Engineer: A tyrosine sits in a loop of our target, peptide deformylase from Alphaproteobacteria bacterium 33-17. Here is the target sequence: MAVLPIVVAPDPRLKKPSENVEKMDDETKKFIADMIETMYHAEGVGLAAVQVGVHKKIITLDVSDNGDSPQVFINAELVKKSEETKSYKEGCLSFPGQYSDVIRPDTITVRYRNEAWEECELEAAGLLAVCLQHEIDHTNGIVFVDHISDMKRRIILEKLRKKYK

The starting design is an 87-residue minibinder: SLAELVERAVRVYRRVLGSGKFSEMVELEFRAILNKYLRRIKEIYEEGGDEEKAEELVEEYERRMEELMEYREREEEEHEREERRGR

Folding the sequences together gives this model.
């Protein structure tokens, strides 16, 4: 298993939509294992494949208390979202040290395939709903600063540009 | 001992939670750090139990957690001031 380099904003790769995974083969299983290792190494709770330079719709997520229960979401789509919204202070491994309040639907329903390639549907609320929406956005080329004011986004991007060139 | 080092590490994280100063997402950042260091400490004991190395690791974790708490507290104070002033 390997730790993969994380793509940092404003790298344009983060803005390109990802493609569906068509099958669960050995290469994909190895890549998912590398994503999980990368997520833990970077001390994150969620990671999308585009954040390691691969434009496939693959998400890893671990919101468990002990950080020992990774979940895998493949080809995830929001099929339902509440009209009710809630604000969360979000951060991202591709925006190191940066946090901002983002308003999102309070509850969602997600359709996806798991690591066993089984079709699944999940209703989520709270922290899990925020994390899933954040990671699904990545698979569509959307980053969390796309949800905040133009002024706040520019400040964040300039800070990152100066620090990471 | 492993148990003592784990208790020290968990105690710092409990202070973060008990402070009430941080959002859920920031608290997850602290938890991810805790979980990474707990894995490293347990690995040391599985590999022969070099107590001095494990102690150094816990001290590193403690410094890192304190520094991050101070940094995130200053960030929250700055955001609150900016929101009040209409920036």
């Amino acid at each position: 298993m390997a730790v993969l380099p994380i793509v940092v904003a404003p790298d344009p790769r983060l803005k390109k939509p990802s493609e569906n995974v068509e099958k669960m083969d050995d290469e994909t299983k190895k890549f998912i294992a590398d994503m999980i290792e990368t997520m833990y190494h970077a001390e994150g709770v969620g990671l999308a494949a585009v954040q390691v330079g691969v434009h496939k719709k693959i998400i890893t997520l671990d919101v468990s208390d002990n950080g020992d229960s990774p979940q895998v979401f493949i080809n995830a789509e929001l099929v339902k979202k509440s009209e009710e919204t809630k604000s969360y202070k979000e951060g991202c491994l591709s925006f190191p040290g940066q946090y901002s309040d983002v308003i999102r639907p309070d509850t969602i329903t997600v359709r996806y395939r798991n690591e066993a390639w089984e079709e699944c549907e999940l209703e989520a609320a709270g922290l899990l709903a925020v994390c899933l929406q954040h990671e699904i956005d990545h698979t569509n080329g959307i980053v969390f600063v796309d949800h905040i004011s133009d002024m706040k986004r520019r400040i964040i991007l300039e800070k990152l540009r100066k620090k990471y060139k | 001992s492993l148990a003592e080092l784990v208790e020290r590490a968990v105690r710092v994280y409990r202070r973060v939670l008990g402070s009430g100063k941080f959002s859920e997402m920031v608290e997850l950042e602290f938890r991810a750090i805790l979980n990474k260091y707990l894995r490293r400490i347990k690995e040391i004991y599985e590999e022969g139990g070099d107590e001095e190395k494990a102690e150094e690791l816990v001290e590193e974790y403690e410094r890192r957690m304190e520094e991050l708490m101070e940094y995130r507290e200053r960030e929250e104070e700055e955001h609150e001031r900016e929101e009040r002033r209409g920036r």

Analyst: That tyrosine is the target's Y99. Every structure and binding effect I describe is computed, not measured. Each variant is compared with the parent sequence, the best design up to that point.

Engineer: The starting design has no reliable placement on the target, so its contacts are unknown. Can you tell me whether H79K, in binder helix 3, improves or worsens binding?

Analyst: Worsens it, by prediction. The binder remains unplaced, so no contact explains why.

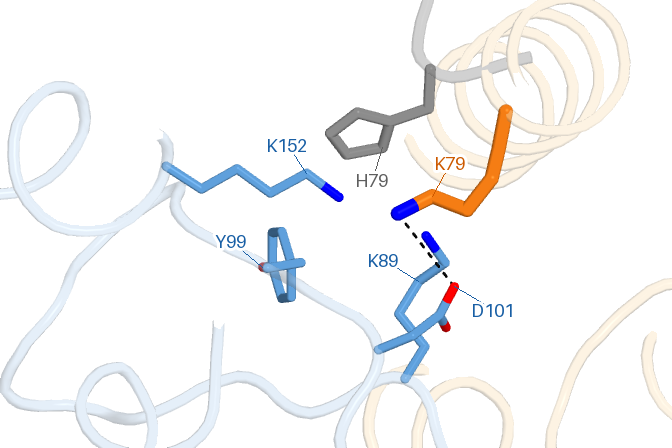
H79K near target K89, Y99 and D101, with the old side chain gray, the new one orange and target residues blue. These views use one predicted model apiece and draw its polar contacts as dashes; the text goes by what most predictions agree on, which may be fewer bonds.

Engineer: Before I put E76Q in helix 3 and R87K at the tail on the order sheet, do they hurt binding?

Analyst: Yes, predicted binding suffers. With the pose still uncertain, I can't blame either one.

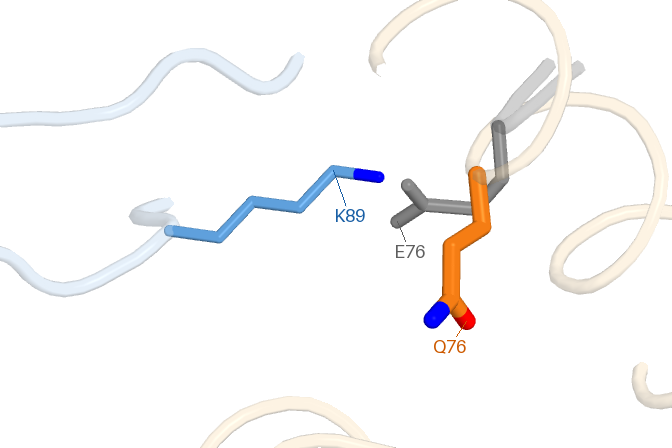
E76Q with target K89.

Engineer: Does R72K, also in helix 3, reduce affinity?

Analyst: Yes, computed affinity decreases. The positive charge is conserved, and there is still no dependable interface to interpret.

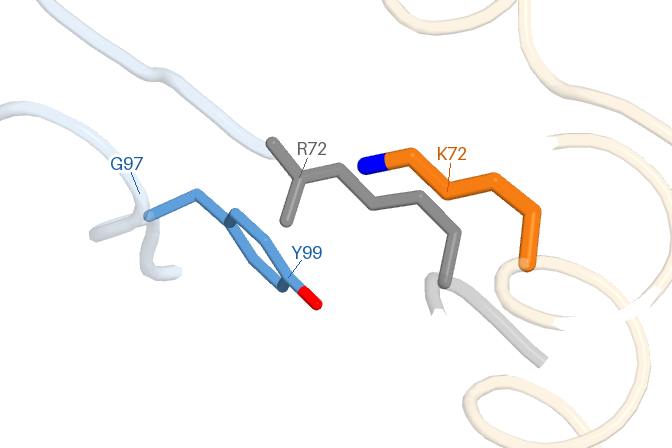
R72K with target G97 and Y99.

Engineer: Does L2Y, in helix 1, improve or worsen binding?

Analyst: Neither; it looks neutral in the prediction. The binder stays unplaced and the parent sequence stands.

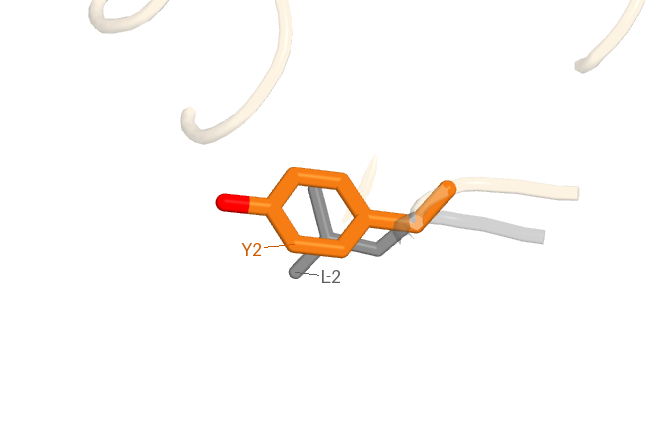
L2Y, with no target residue close enough to draw.

Engineer: Before I order E24P in helix 2 together with R72F, do they hurt binding?

Analyst: No, they are predicted to help, and this becomes the parent sequence. The binder now has a defined pose, with P24 against target L127 and F72 against target K89 and Y99. Proline can suit the start of a helix, and phenylalanine offers a nonpolar face to a tyrosine ring and a lysine's carbon chain. Either or both may be responsible.

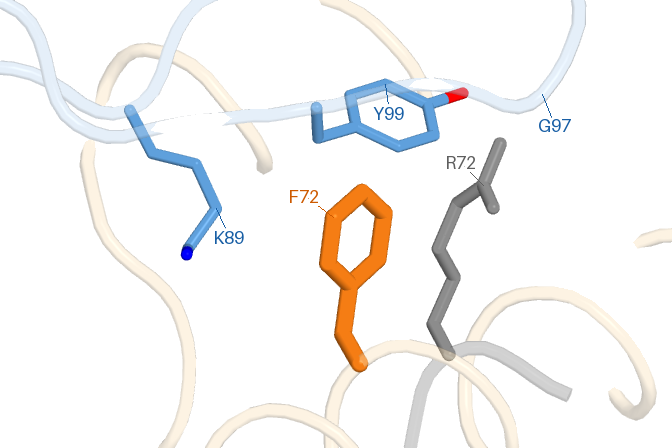
R72F with target K89, G97 and Y99.

Engineer: Binder E29, in helix 2, leans on Y99 and hydrogen-bonds to it, while H79 grazes target D101. Does E29Y with H79K reduce affinity?

Analyst: No, predicted affinity rises greatly, and both are carried forward. Y29 keeps contact with Y99 and hydrogen-bonds to the target backbone at K89 and G91. Binder L68 also settles against Y99, while K79 has no lasting contact here. Tyrosine's combination of ring and hydroxyl is the likelier cause, though this variant doesn't isolate it.

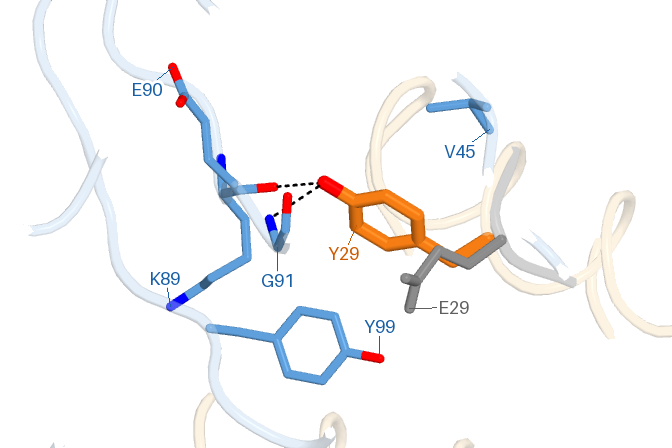
E29Y with target V45, K89, E90, G91 and Y99.

Engineer: In helix 3, R64 forms a salt bridge with target E43, and Y71 rests on Y99. Does R64E with Y71L improve or worsen binding?

Analyst: Neither, by prediction, so they aren't kept. L71 still touches Y99, suggesting that an aliphatic side chain can serve. E64 puts like charge near E43, and binder K36 loses its hydrogen bond to the backbone of target H41. The contacts don't explain why that costs so little.

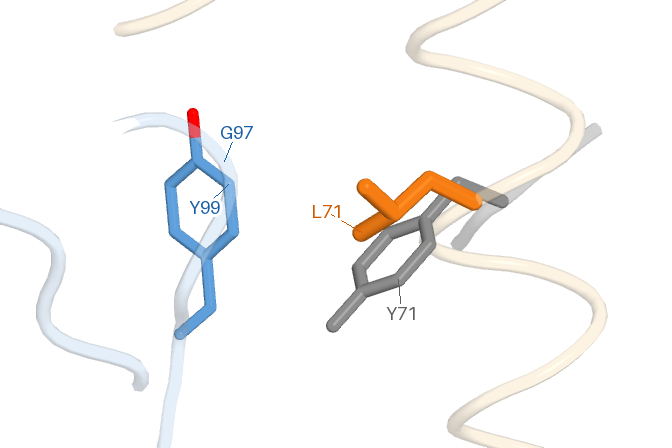
Y71L with target G97 and Y99.

Engineer: E56 and E80, both in helix 3, make no stable target contact. If I order E56R with E80R, does binding suffer?

Analyst: No, the modelled effect is essentially neutral, and the parent sequence stays. Neither arginine engages the target, which probably explains it.

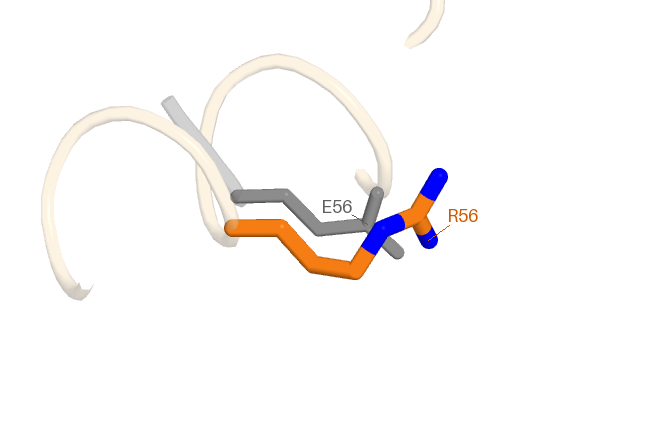
E56R, with no target residue near enough to show.

Engineer: Binder R31, in helix 2, hydrogen-bonds to the backbone of target S64 and D65 and touches N66. F72 lies against K89 and Y99. Does R31K with F72N reduce affinity?

Analyst: Yes, predicted affinity falls sharply. K31 trades those hydrogen bonds for a salt bridge with D65, and binder N35 loses its bond to the N66 backbone. N72 makes no lasting contact, and L68 and Y71 leave Y99. Lysine probably can't reproduce arginine's spread of hydrogen-bond donors, nor asparagine the ring's surface, but I can't divide the loss between them.

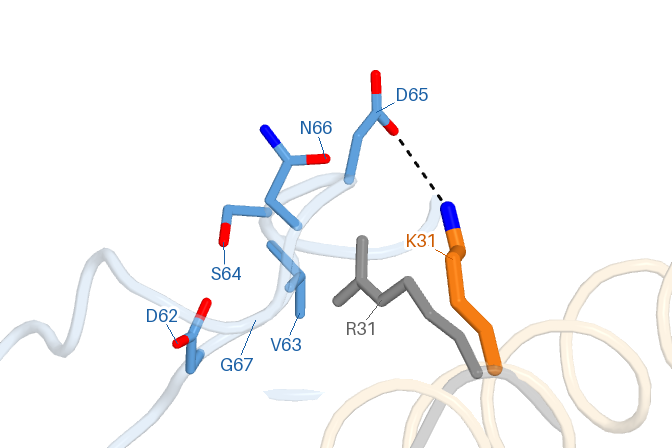
R31K with the target loop from D62 to G67.

Engineer: Binder R39, in helix 2, pairs with target E37 and touches Y40, and Y71 meets Y99. Does R39L with Y71S improve or worsen binding?

Analyst: Worsens it, as modelled. Neither new residue holds a target contact, although Y29 gains one with target E90. Leucine can't form the salt bridge, and serine is probably too short to reach Y99 as tyrosine and leucine do. Either loss could matter.

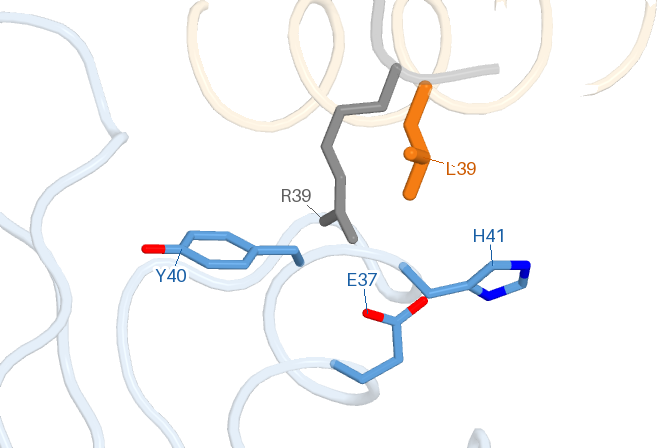
R39L with target E37, Y40 and H41.

Engineer: Helix 3 has salt bridges from R64 to target E43 and from E75 to target K89. Before I order R64I with E75K, do they hurt binding?

Analyst: Yes, predicted binding suffers badly, and the pose becomes unreliable. Both bridges are removed, and K75 would face another lysine. Since the variant with R64E is tolerated, I suspect that repulsion or the combined loss more than position 64 alone.

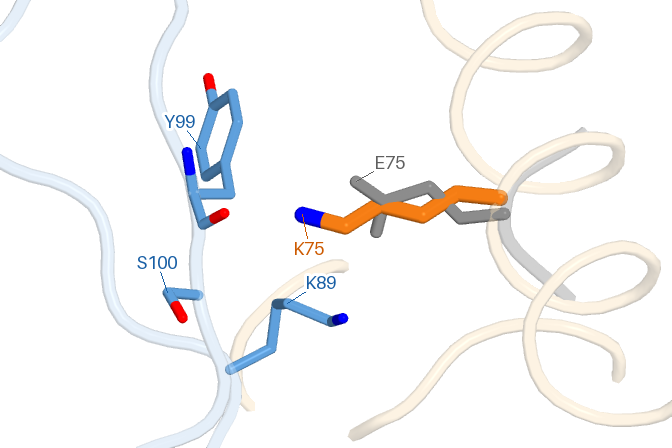
E75K laid onto the parent sequence's pose, with target K89, Y99 and S100.

Engineer: In helix 2, L28 nestles against target V63 and L127, and A32 against E43. Does L28H with A32M reduce affinity?

Analyst: Yes, computed affinity drops steeply. H28 adds contact with target V45 and a hydrogen bond to the D62 backbone, and M32 reaches Y40 and G44. But Y29 loses its backbone bond to K89, and R31 its bonds to S64 and D65. The new side chains may shift the helix, so extra contacts come at the expense of existing ones.

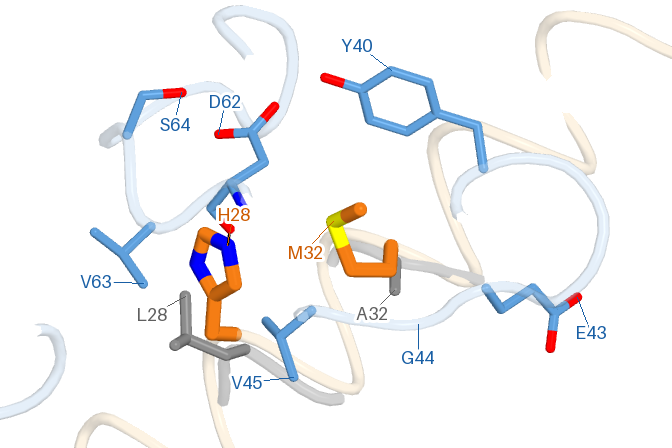
L28H and A32M with target Y40, E43, G44, V45, D62 and V63.

Engineer: Binder L68, in helix 3, sits against Y99. Does L68E improve or worsen binding?

Analyst: Worsens it greatly, in the prediction. E68 doesn't hold Y99, Y29 loses its backbone hydrogen bonds, and binder M25 leaves target Y88. This substitution comes alone, so the effect is its own. A carboxylate probably disrupts the nonpolar cluster that positions both helices.

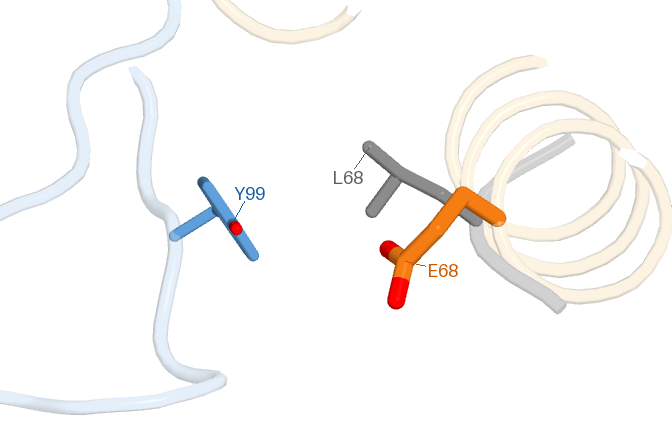
L68E with target Y99.

Engineer: S23, in the binder loop before helix 2, has no persistent target contact. Before S23D goes on the order sheet, does it hurt binding?

Analyst: No, it is predicted to help and joins the parent sequence. D23 touches target Y88 and K89 and hydrogen-bonds to the K89 backbone. P24 gains contact with Y88, and Y29 with G91. Aspartate seems to fasten this end of the helix to the target's strand, despite the like charge of nearby D101.

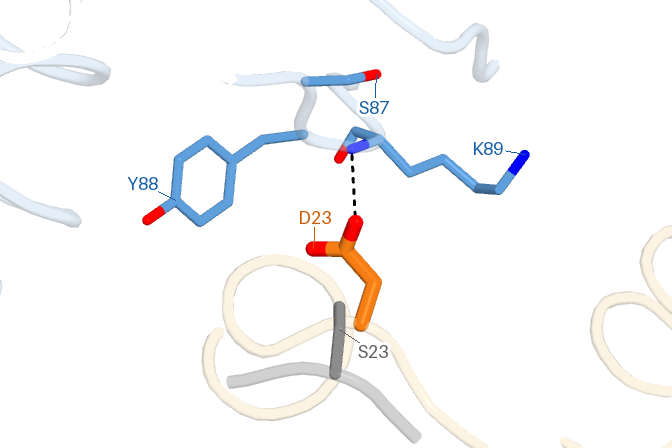
S23D with target S87, Y88 and K89.

Engineer: Binder R40, in helix 2, has no regular partner on the target, while E75 pairs with K89. Does R40E with E75L reduce affinity?

Analyst: No, predicted affinity seems steady, and the parent sequence stays. E40 remains unengaged, and L75 only brushes K89 and Y99. The D23 contact with Y88, Y29 with G91 and L68 with Y99 drop out, with little apparent cost. The salt bridge at 75 therefore looks dispensable in this setting.

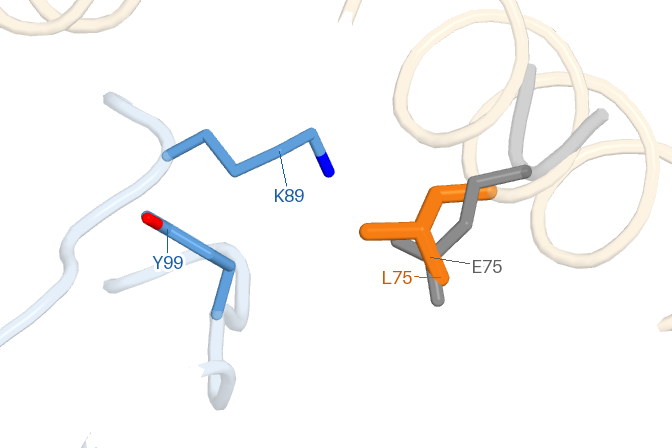
E75L with target K89 and Y99.

Engineer: Y29 touches target V45, E90, G91 and Y99 and bonds to the K89 and G91 backbone. Binder I33, in the same helix, touches E43. Does Y29E with I33L improve or worsen binding?

Analyst: Worsens it, by prediction. L33 keeps the E43 contact, but E29 touches and hydrogen-bonds to Y99 alone, and L68 leaves that ring. L28 gains V45, while R31 swaps its D65 backbone bond for one to D62 and touches G67. Losing the tyrosine is the likelier cause, consistent with the earlier gain, though I33L may contribute.

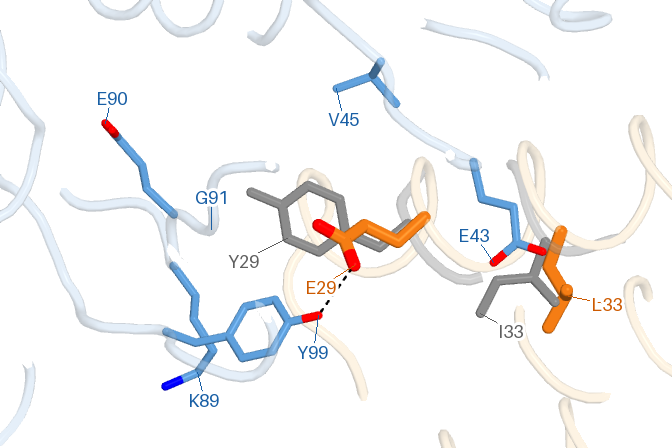
Y29E and I33L with target E43, V45, K89, E90, G91 and Y99.

Engineer: Which design comes out best?

Analyst: The one carrying S23D, E24P, E29Y, R72F and H79K: SLAELVERAVRVYRRVLGSGKFDPMVELYFRAILNKYLRRIKEIYEEGGDEEKAEELVEEYERRMEELMEYFEREEEEKEREERRGR

Its predicted binding is far better than the start's, with a confidently modelled interface in which K79 now pairs with target D101.

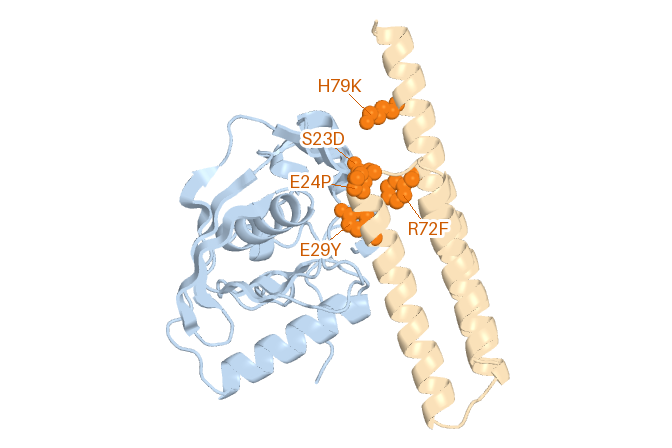
The final complex, with the target pale blue, the binder pale orange and the substituted side chains as orange spheres.

Engineer: What does this target want from a binder?

Analyst: The predictions favor nonpolar side chains around target Y99: leucine at binder position 68, phenylalanine at 72, and tyrosine or leucine at 71. They favor tyrosine at 29 and aspartate at 23 for hydrogen bonds to the target backbone around K89. Binder P24, M25 and L28 cover the nonpolar patch formed by target Y88, V63, L127, V130 and C131. On the polar flank, they favor keeping R31 and N35 against the target's S64 to N66 backbone, and K36 and R39 near its E43 and E37.

Avoid a negative charge at 68. On the weaker evidence of paired substitutions, also avoid small polar residues at 71 and 72, glutamate at 29, lysine at 75 facing target K89, and histidine at 28 combined with a bulkier residue at 32.